Biochemist: The target is a DUF2268 domain-containing putative Zn-dependent protease: MIYKWPNEYTLSHLHVALAHETNHNVRFQFIKWKNDITLGEMIVNEGLAENFATFLYGEDKAGPWVTKTDIETLNEYIKPIIRDGLNVQGLENLNAYLYGDEMAALQNYPQVGLPYCSGYACGYHLIKHYLQKTGKNIVEATLLPAKEILDATEDFWNE

The starting binder is an antibody Fv: VH: QVQLVESGGGVVQPGRSLRLSCASSGFTLDRYFTHWVRQPPGKGLEWVAFIGTKGKLKYYSDSVKGRFTISRDNSKNTVYLQMNSLRAEDTALYYCAREPRRYIVRNSLAYWGQGTLVTVSS VL: EIVLTQSPSSLSASVQDRVTITCRASQVIGGLIAWFQQKPGKAPKLLIYAADKLQSGVPSRFRGSGSGTDFTLTISSLQPEDFATYYCQQSEYFTATFGGGTKVDIK

A model of the two together, with the target as the first chain:
Amino acid sequence: MIYKWPNEYTLSHLHVALAHETNHNVRFQFIKWKNDITLGEMIVNEGLAENFATFLYGEDKAGPWVTKTDIETLNEYIKPIIRDGLNVQGLENLNAYLYGDEMAALQNYPQVGLPYCSGYACGYHLIKHYLQKTGKNIVEATLLPAKEILDATEDFWNE
Amino acid sequence: QVQLVESGGGVVQPGRSLRLSCASSGFTLDRYFTHWVRQPPGKGLEWVAFIGTKGKLKYYSDSVKGRFTISRDNSKNTVYLQMNSLRAEDTALYYCAREPRRYIVRNSLAYWGQGTLVTVSS
Amino acid sequence: EIVLTQSPSSLSASVQDRVTITCRASQVIGGLIAWFQQKPGKAPKLLIYAADKLQSGVPSRFRGSGSGTDFTLTISSLQPEDFATYYCQQSEYFTATFGGGTKVDIK
Repeated sequence: MIYKWPNEYTLSHLHVALAHETNHNVRFQFIKWKNDITLGEMIVNEGLAENFATFLYGEDKAGPWVTKTDIETLNEYIKPIIRDGLNVQGLENLNAYLYGDEMAALQNYPQVGLPYCSGYACGYHLIKHYLQKTGKNIVEATLLPAKEILDATEDFWNE
Repeated sequence: QVQLVESGGGVVQPGRSLRLSCASSGFTLDRYFTHWVRQPPGKGLEWVAFIGTKGKLKYYSDSVKGRFTISRDNSKNTVYLQMNSLRAEDTALYYCAREPRRYIVRNSLAYWGQGTLVTVSS
Repeated sequence: EIVLTQSPSSLSASVQDRVTITCRASQVIGGLIAWFQQKPGKAPKLLIYAADKLQSGVPSRFRGSGSGTDFTLTISSLQPEDFATYYCQQSEYFTATFGGGTKVDIK
């Protein structure tokens, strides 16, 4: 998803990008894609893929969509907005939640008040929280329905 | 209905301090963003400060940075503006304003109080 | 720092006139422009958000448009209750900037 647009990061880190997209490909062999996918499901998918890439290559390889977001901005700004939007459907409506308002505006999609790649940052930390809380590894988690992960991480939204 | 009520304004000398309060009803503060916006008499609106949902994320306009502190007490549904080292140019009607929650675009300050007047004069 | 320049600073109009107010940003912005109405002694009232979305309870004669640096509020048929001062506002997520205002007076 984030890697479908070539940029300076993705061109210089193709192995990390490949790992991220491989996780999606493996996951979608076990979890059926739906055209009515929700934001909650999408941030789980992207969080799993990014945690898989950092599992293989180290947390210092997390993309700028994760590393640009400080913890206060995540907890006090991004999470409240994304939590309210967890049931949003329609890829045009998800765009600003995932990529941020500037990208959405360039494509004339609805804006929701989120900075650069907020959904990817949120998803990364959601899955990291899930793995730490449950003790599961990223391979086990990649095979789980998004609902199971979201139900197990309701406390994440209150940090 | 949602209500925001500012208090704590008054007449003070330059260099003194005031603390403004913004009490709210109709929602909880813990999931809402709150701003202070001021309006000097006969002039336009000027944004002053922002506070995140838990009180750690804070931003200020350059005109007040270092002198004003925004804070919140979610148990009392109240946001505060501590104004130190007040200057004559801080004379204004001070509003608190809040963004709506539901994924209507951020920075839509849909809820406003009636304001509290601060006059800084010698 | 983004500066919003409103024009005109004031105008006079008659009931049923079409009124157009502009807001120009000093640089390209993402379309997070809001428009407010303020009557003397009252708090500002949100009319338009996200450049062109009508706030609940606001009459459909108010219309927002524009993109990039140039944004417009249009009142298609001015009513007696529309004589007020109008402000544009934009945000960069945490911060906000207001235009200088446009006073709409009865002719």

Where do they meet?

Structural biologist: Heavy chain (HC) and light chain (LC) loops cover a helical stretch of the target, Glu72 to Asp84, and its Gln111 to Pro115 loop. Numbering is sequential along each chain. All structures and outcomes here are computed predictions, not measurements.

Biochemist: What does the first trial, HC p.Arg102Gly with HC p.Ile104Tyr, do?

Structural biologist: It is predicted to stabilize the complex and becomes the template, the design that further mutations build on. Neither original CDR-H3 residue holds a steady contact. HC Tyr104 now hydrogen-bonds to target Asn93 and rests against target Pro110 and Val112, while HC Gly102 grazes target Asp84. The ring plausibly fills unused space, but either mutation could be responsible.

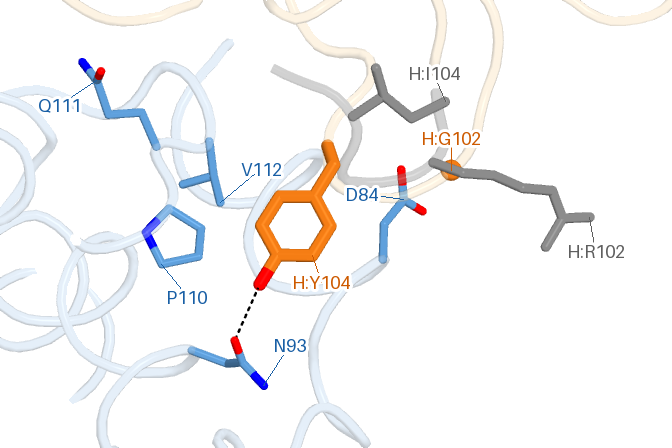
HC p.Arg102Gly and p.Ile104Tyr, with old side chains gray, new ones orange, and target residues including Asp84, Asn93 and Val112 blue. Each close-up shows one of several predicted models, with close polar atoms joined by dashes; the text follows the consensus of the predictions, so the two can differ.

Biochemist: And LC p.Tyr93Asp?

Structural biologist: That is predicted to destabilize the complex greatly, so it is dropped. In CDR-L3, LC Tyr93 lies against target Tyr77, Gly113, Leu114 and Pro115, and its backbone hydrogen-bonds to that tyrosine. Aspartate keeps no steady contact, probably being too short and polar for this largely nonpolar patch.

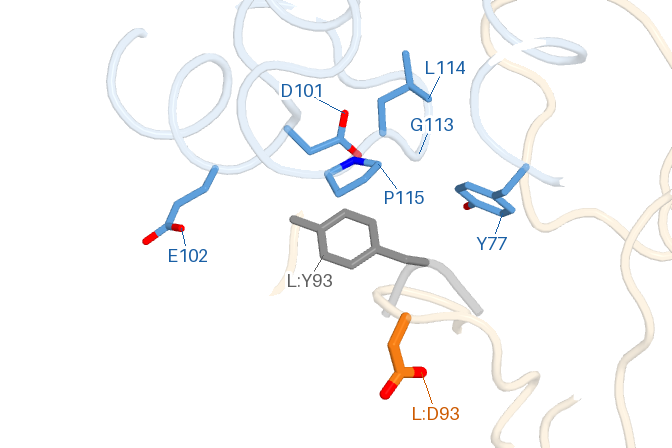
LC p.Tyr93Asp beside target Tyr77, Gly113, Leu114 and Pro115.

Biochemist: What about HC p.Gly102Ala with LC p.Tyr93Lys?

Structural biologist: The pair is predicted to destabilize the complex severely, and the template stays. LC Lys93 keeps the backbone bond to target Tyr77 but none of the ring's packing, while HC Ala102 still only brushes target Asp84. Elsewhere, HC Phe33 loses target Pro80, and HC Tyr104 loses target Asn93 and Pro110. The previous trial makes the missing ring the likelier cause.

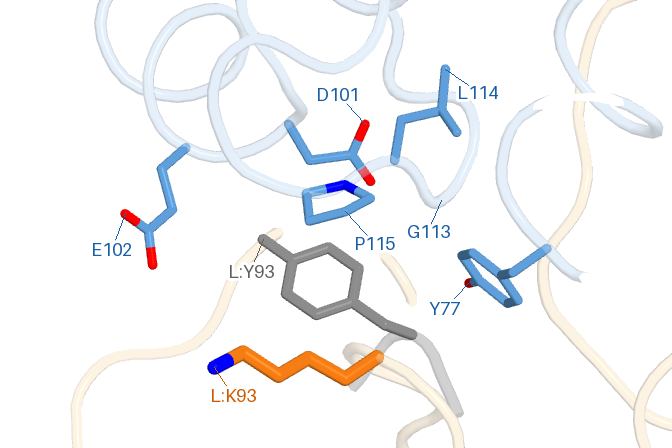
LC p.Tyr93Lys beside target Tyr77, Leu114 and Pro115.

Biochemist: How do HC p.Arg31Leu and HC p.Leu57His fare?

Structural biologist: They are predicted to destabilize the complex sharply and are discarded. In the template, HC Arg31 of CDR-H1 touches target Arg83 despite their like charges. HC Leu57 of CDR-H2 sits against target Glu72, Thr73 and Glu76, with a backbone hydrogen bond to the last. The variant cannot be placed reliably, so its contacts offer no explanation.

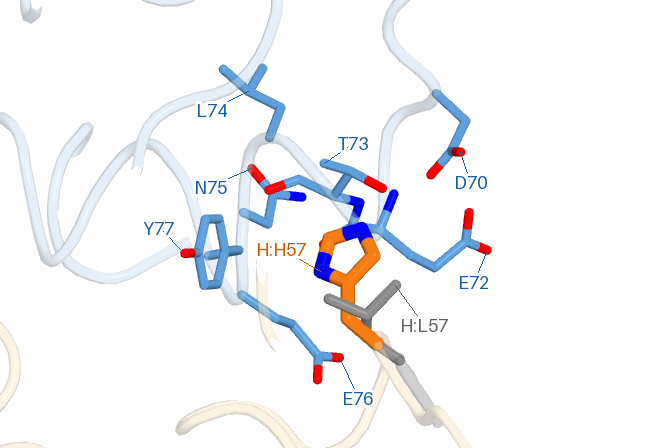
HC p.Leu57His overlaid on the template's pose, near target Glu72, Thr73 and Glu76.

Biochemist: And HC p.Tyr104Phe with HC p.Asn107Gly?

Structural biologist: Predicted stability is about unchanged, so the template stands. HC Phe104 loses the hydrogen bond to target Asn93 but packs against target Asn93, Tyr97, Pro110 and Val112. HC Gly107 gives up faint contacts with target Tyr77 and Gly113. The hydroxyl therefore looks dispensable.

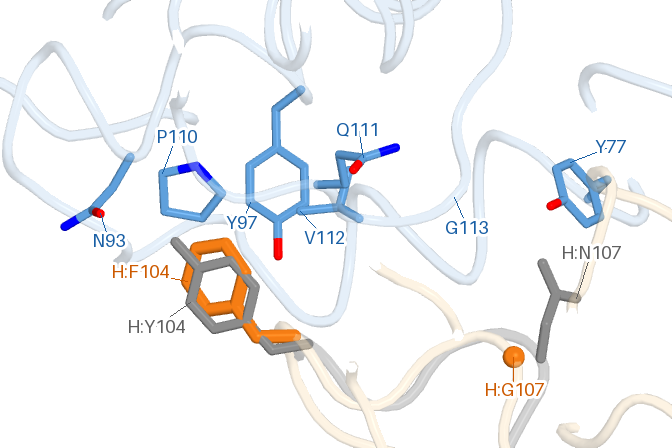
HC p.Tyr104Phe and p.Asn107Gly among target Tyr77, Asn93, Tyr97 and Val112.

Biochemist: What comes of HC p.Arg106Leu with LC p.Gly30Ser?

Structural biologist: The prediction is neutral, and neither is kept. HC Arg106 leans on target Ile81 and Val112, whereas leucine reaches only the isoleucine. LC Ser30 skims target Gln111 as glycine does, and HC Thr53 gains a backbone hydrogen bond with target Glu76. The arginine's charge appears unnecessary.

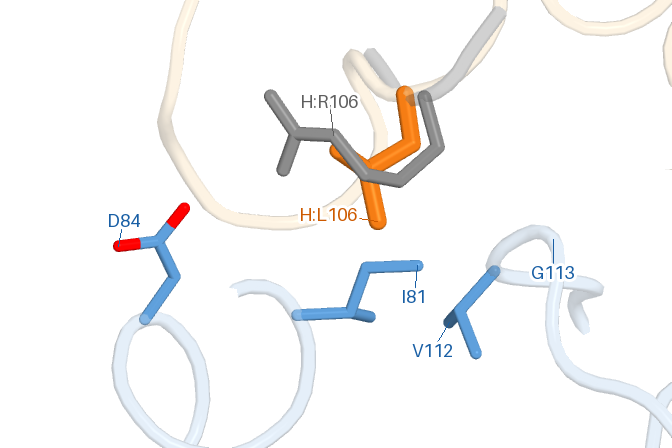
HC p.Arg106Leu near target Ile81 and Val112.

Biochemist: And HC p.Gly55Pro with LC p.Leu32Ile?

Structural biologist: These are predicted to destabilize the complex greatly and are left behind. In the template, the HC Gly55 backbone hydrogen-bonds to target Glu76, and LC Leu32 of CDR-L1 meets target Gln111. Proline has no amide hydrogen to donate, which could explain the result, but the variant's placement is uncertain and neither mutation is tested alone.

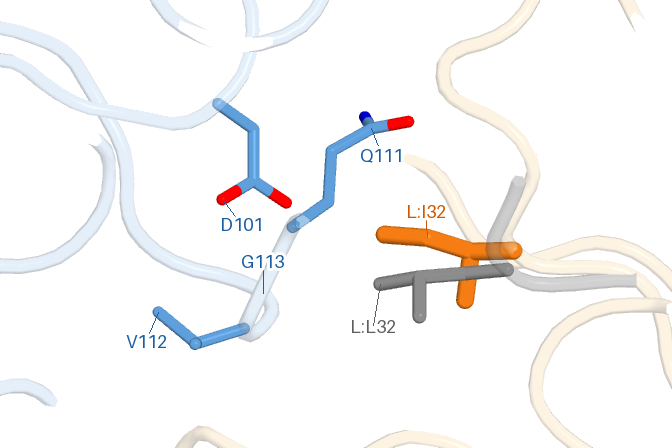
LC p.Leu32Ile overlaid on the template's pose, near target Gln111 and Val112.

Biochemist: What about HC p.Tyr103Pro with HC p.Arg106Thr?

Structural biologist: Together they are predicted to stabilize the complex, giving a new template. HC Tyr103 packs against target Val88, while proline only grazes target Asp84, Val88 and Tyr97. HC Thr106 keeps target Val112 but releases target Ile81. HC Arg101 gains packing against target Asp84, and HC Tyr104 loses target Asn93 and Pro110. These contacts hardly explain the gain; proline may favor a suitable CDR-H3 shape.

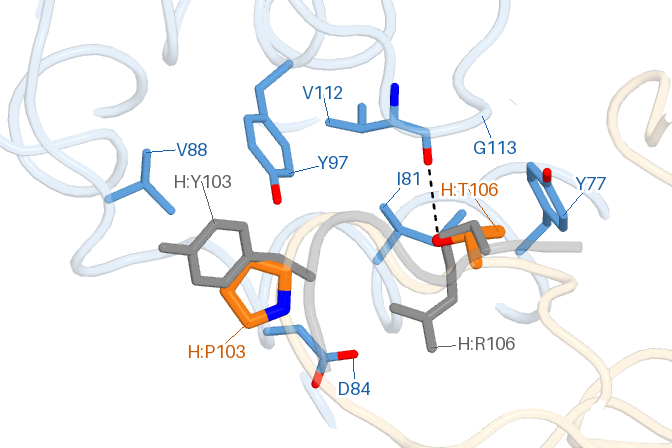
HC p.Tyr103Pro and p.Arg106Thr among target Ile81, Asp84, Val88 and Val112.

Biochemist: What does HC p.Lys56Ser do?

Structural biologist: It leaves predicted stability much the same and is not adopted. This CDR-H2 position keeps its backbone bond to target Glu76 and adds a side-chain hydrogen bond there, but loses packing against target Glu72. The changes may cancel.

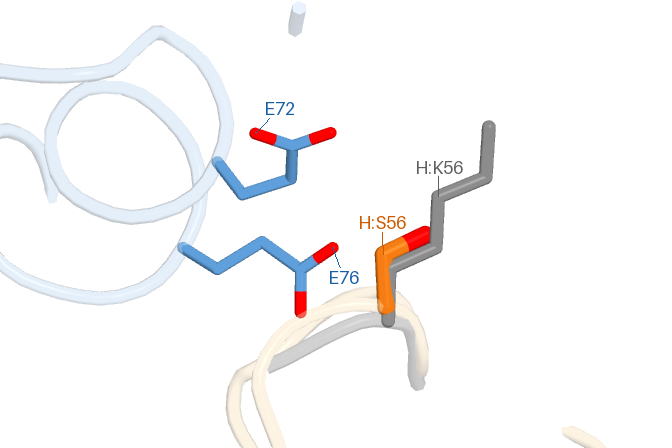
HC p.Lys56Ser beside target Glu72 and Glu76.

Biochemist: And LC p.Gly31Asn?

Structural biologist: No real change is predicted, so the template holds. Either residue hydrogen-bonds to target Gln111 through the CDR-L1 backbone, and the added side chain seems to contribute little.

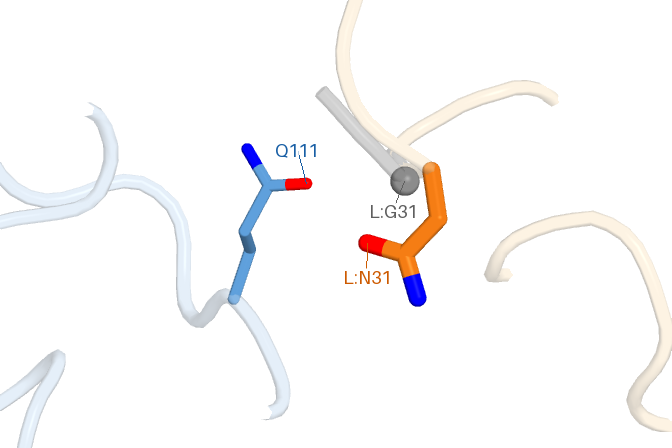
LC p.Gly31Asn beside target Gln111.

Biochemist: How about HC p.Thr53Val?

Structural biologist: It is predicted to be neutral, and threonine stays. HC Thr53 lightly touches target Asn75, Glu76 and Pro80. Valine settles against the latter two and bonds backbone to backbone with the glutamate, so closer contact need not bring a benefit.

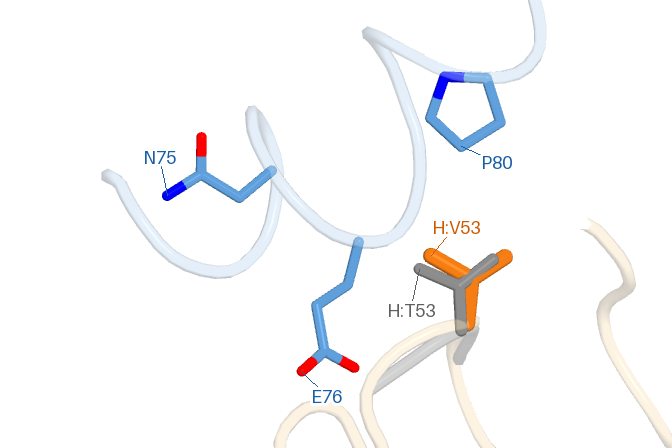
HC p.Thr53Val near target Asn75, Glu76 and Pro80.

Biochemist: And HC p.Arg101Lys with HC p.Gly102Asp?

Structural biologist: This trial is predicted to destabilize the complex and is set aside. HC Lys101 preserves arginine's packing and salt bridge with target Asp84, and HC Arg31 gains contact with target Arg83. However, HC Asp102 loses the backbone hydrogen bond that glycine makes to target Asp84 in this template. That loss, perhaps with repulsion between the carboxylates, may be the cost.

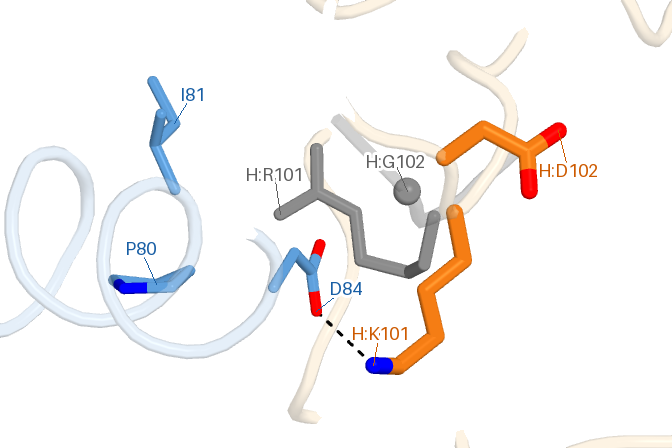
HC p.Arg101Lys and p.Gly102Asp near target Pro80, Ile81 and Asp84.

Biochemist: What happens with HC p.Phe33Gln and HC p.Gly102Thr?

Structural biologist: They are predicted to destabilize the complex, so neither carries forward. HC Phe33 of CDR-H1 covers target Tyr77, Pro80 and Ile81, while glutamine retains only the tyrosine. HC Thr102 loses the backbone bond to target Asp84, though HC Thr106 picks up target Gly113. Reduced nonpolar packing and the missing bond could each matter.

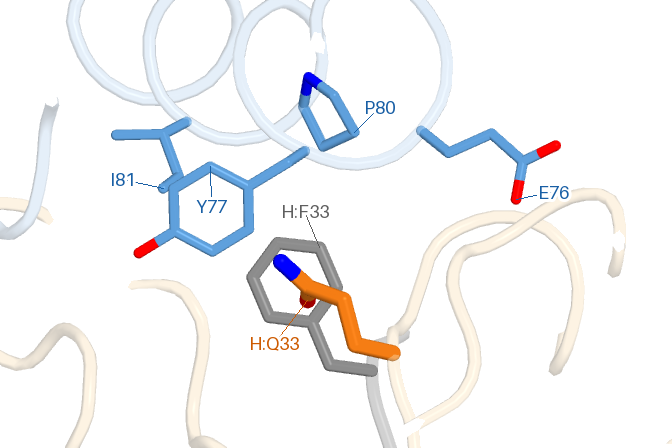
HC p.Phe33Gln beside target Tyr77, Pro80 and Ile81.

Biochemist: And HC p.Pro100Gly?

Structural biologist: It is predicted to stabilize the complex and joins the template. Neither residue steadily touches the target. HC Thr53 gains packing against target Glu76, but similar packing by valine brings no benefit. Perhaps glycine lets CDR-H3 settle more comfortably.

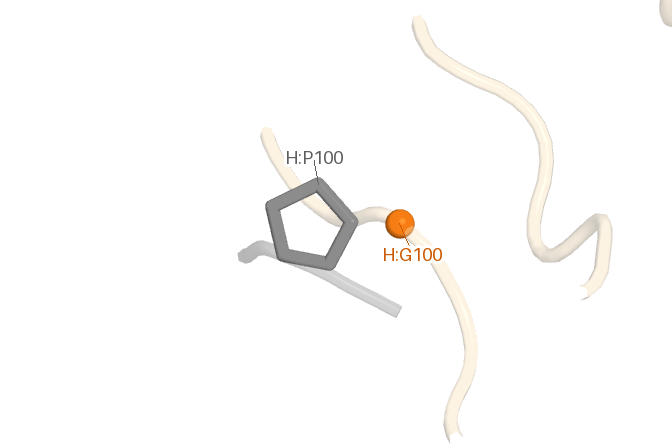
HC p.Pro100Gly, with no target residue close enough to draw.

Biochemist: Which design is best overall?

Structural biologist: The one carrying HC p.Pro100Gly, p.Arg102Gly, p.Tyr103Pro, p.Ile104Tyr and p.Arg106Thr. Together these are predicted to stabilize the complex greatly relative to the start, with a confidently modelled interface. Its sequence is: VH: QVQLVESGGGVVQPGRSLRLSCASSGFTLDRYFTHWVRQPPGKGLEWVAFIGTKGKLKYYSDSVKGRFTISRDNSKNTVYLQMNSLRAEDTALYYCAREGRGPYVTNSLAYWGQGTLVTVSS VL: EIVLTQSPSSLSASVQDRVTITCRASQVIGGLIAWFQQKPGKAPKLLIYAADKLQSGVPSRFRGSGSGTDFTLTISSLQPEDFATYYCQQSEYFTATFGGGTKVDIK

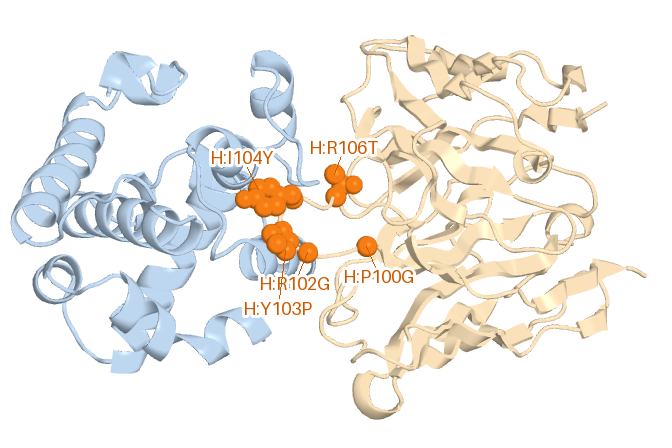
The final complex, target pale blue and binder pale orange, with side chains that differ from the start as orange spheres.

Biochemist: So what does this target want from a binder?

Structural biologist: The predictions favor aromatic rings around target Tyr77, most clearly LC Tyr93 and probably HC Phe33. They favor a CDR-H2 backbone that hydrogen-bonds to target Glu76, with HC Gly55 and Leu57 retained. In CDR-H3, they favor a positive HC residue 101 and HC Gly102 facing target Asp84, glycine at HC 100, an aromatic ring at HC 104, and HC Pro103 paired with Thr106. They disfavor charged replacements for LC Tyr93 and, judging only from paired mutations, proline at HC 55, glutamine at HC 33 and larger residues at HC 102.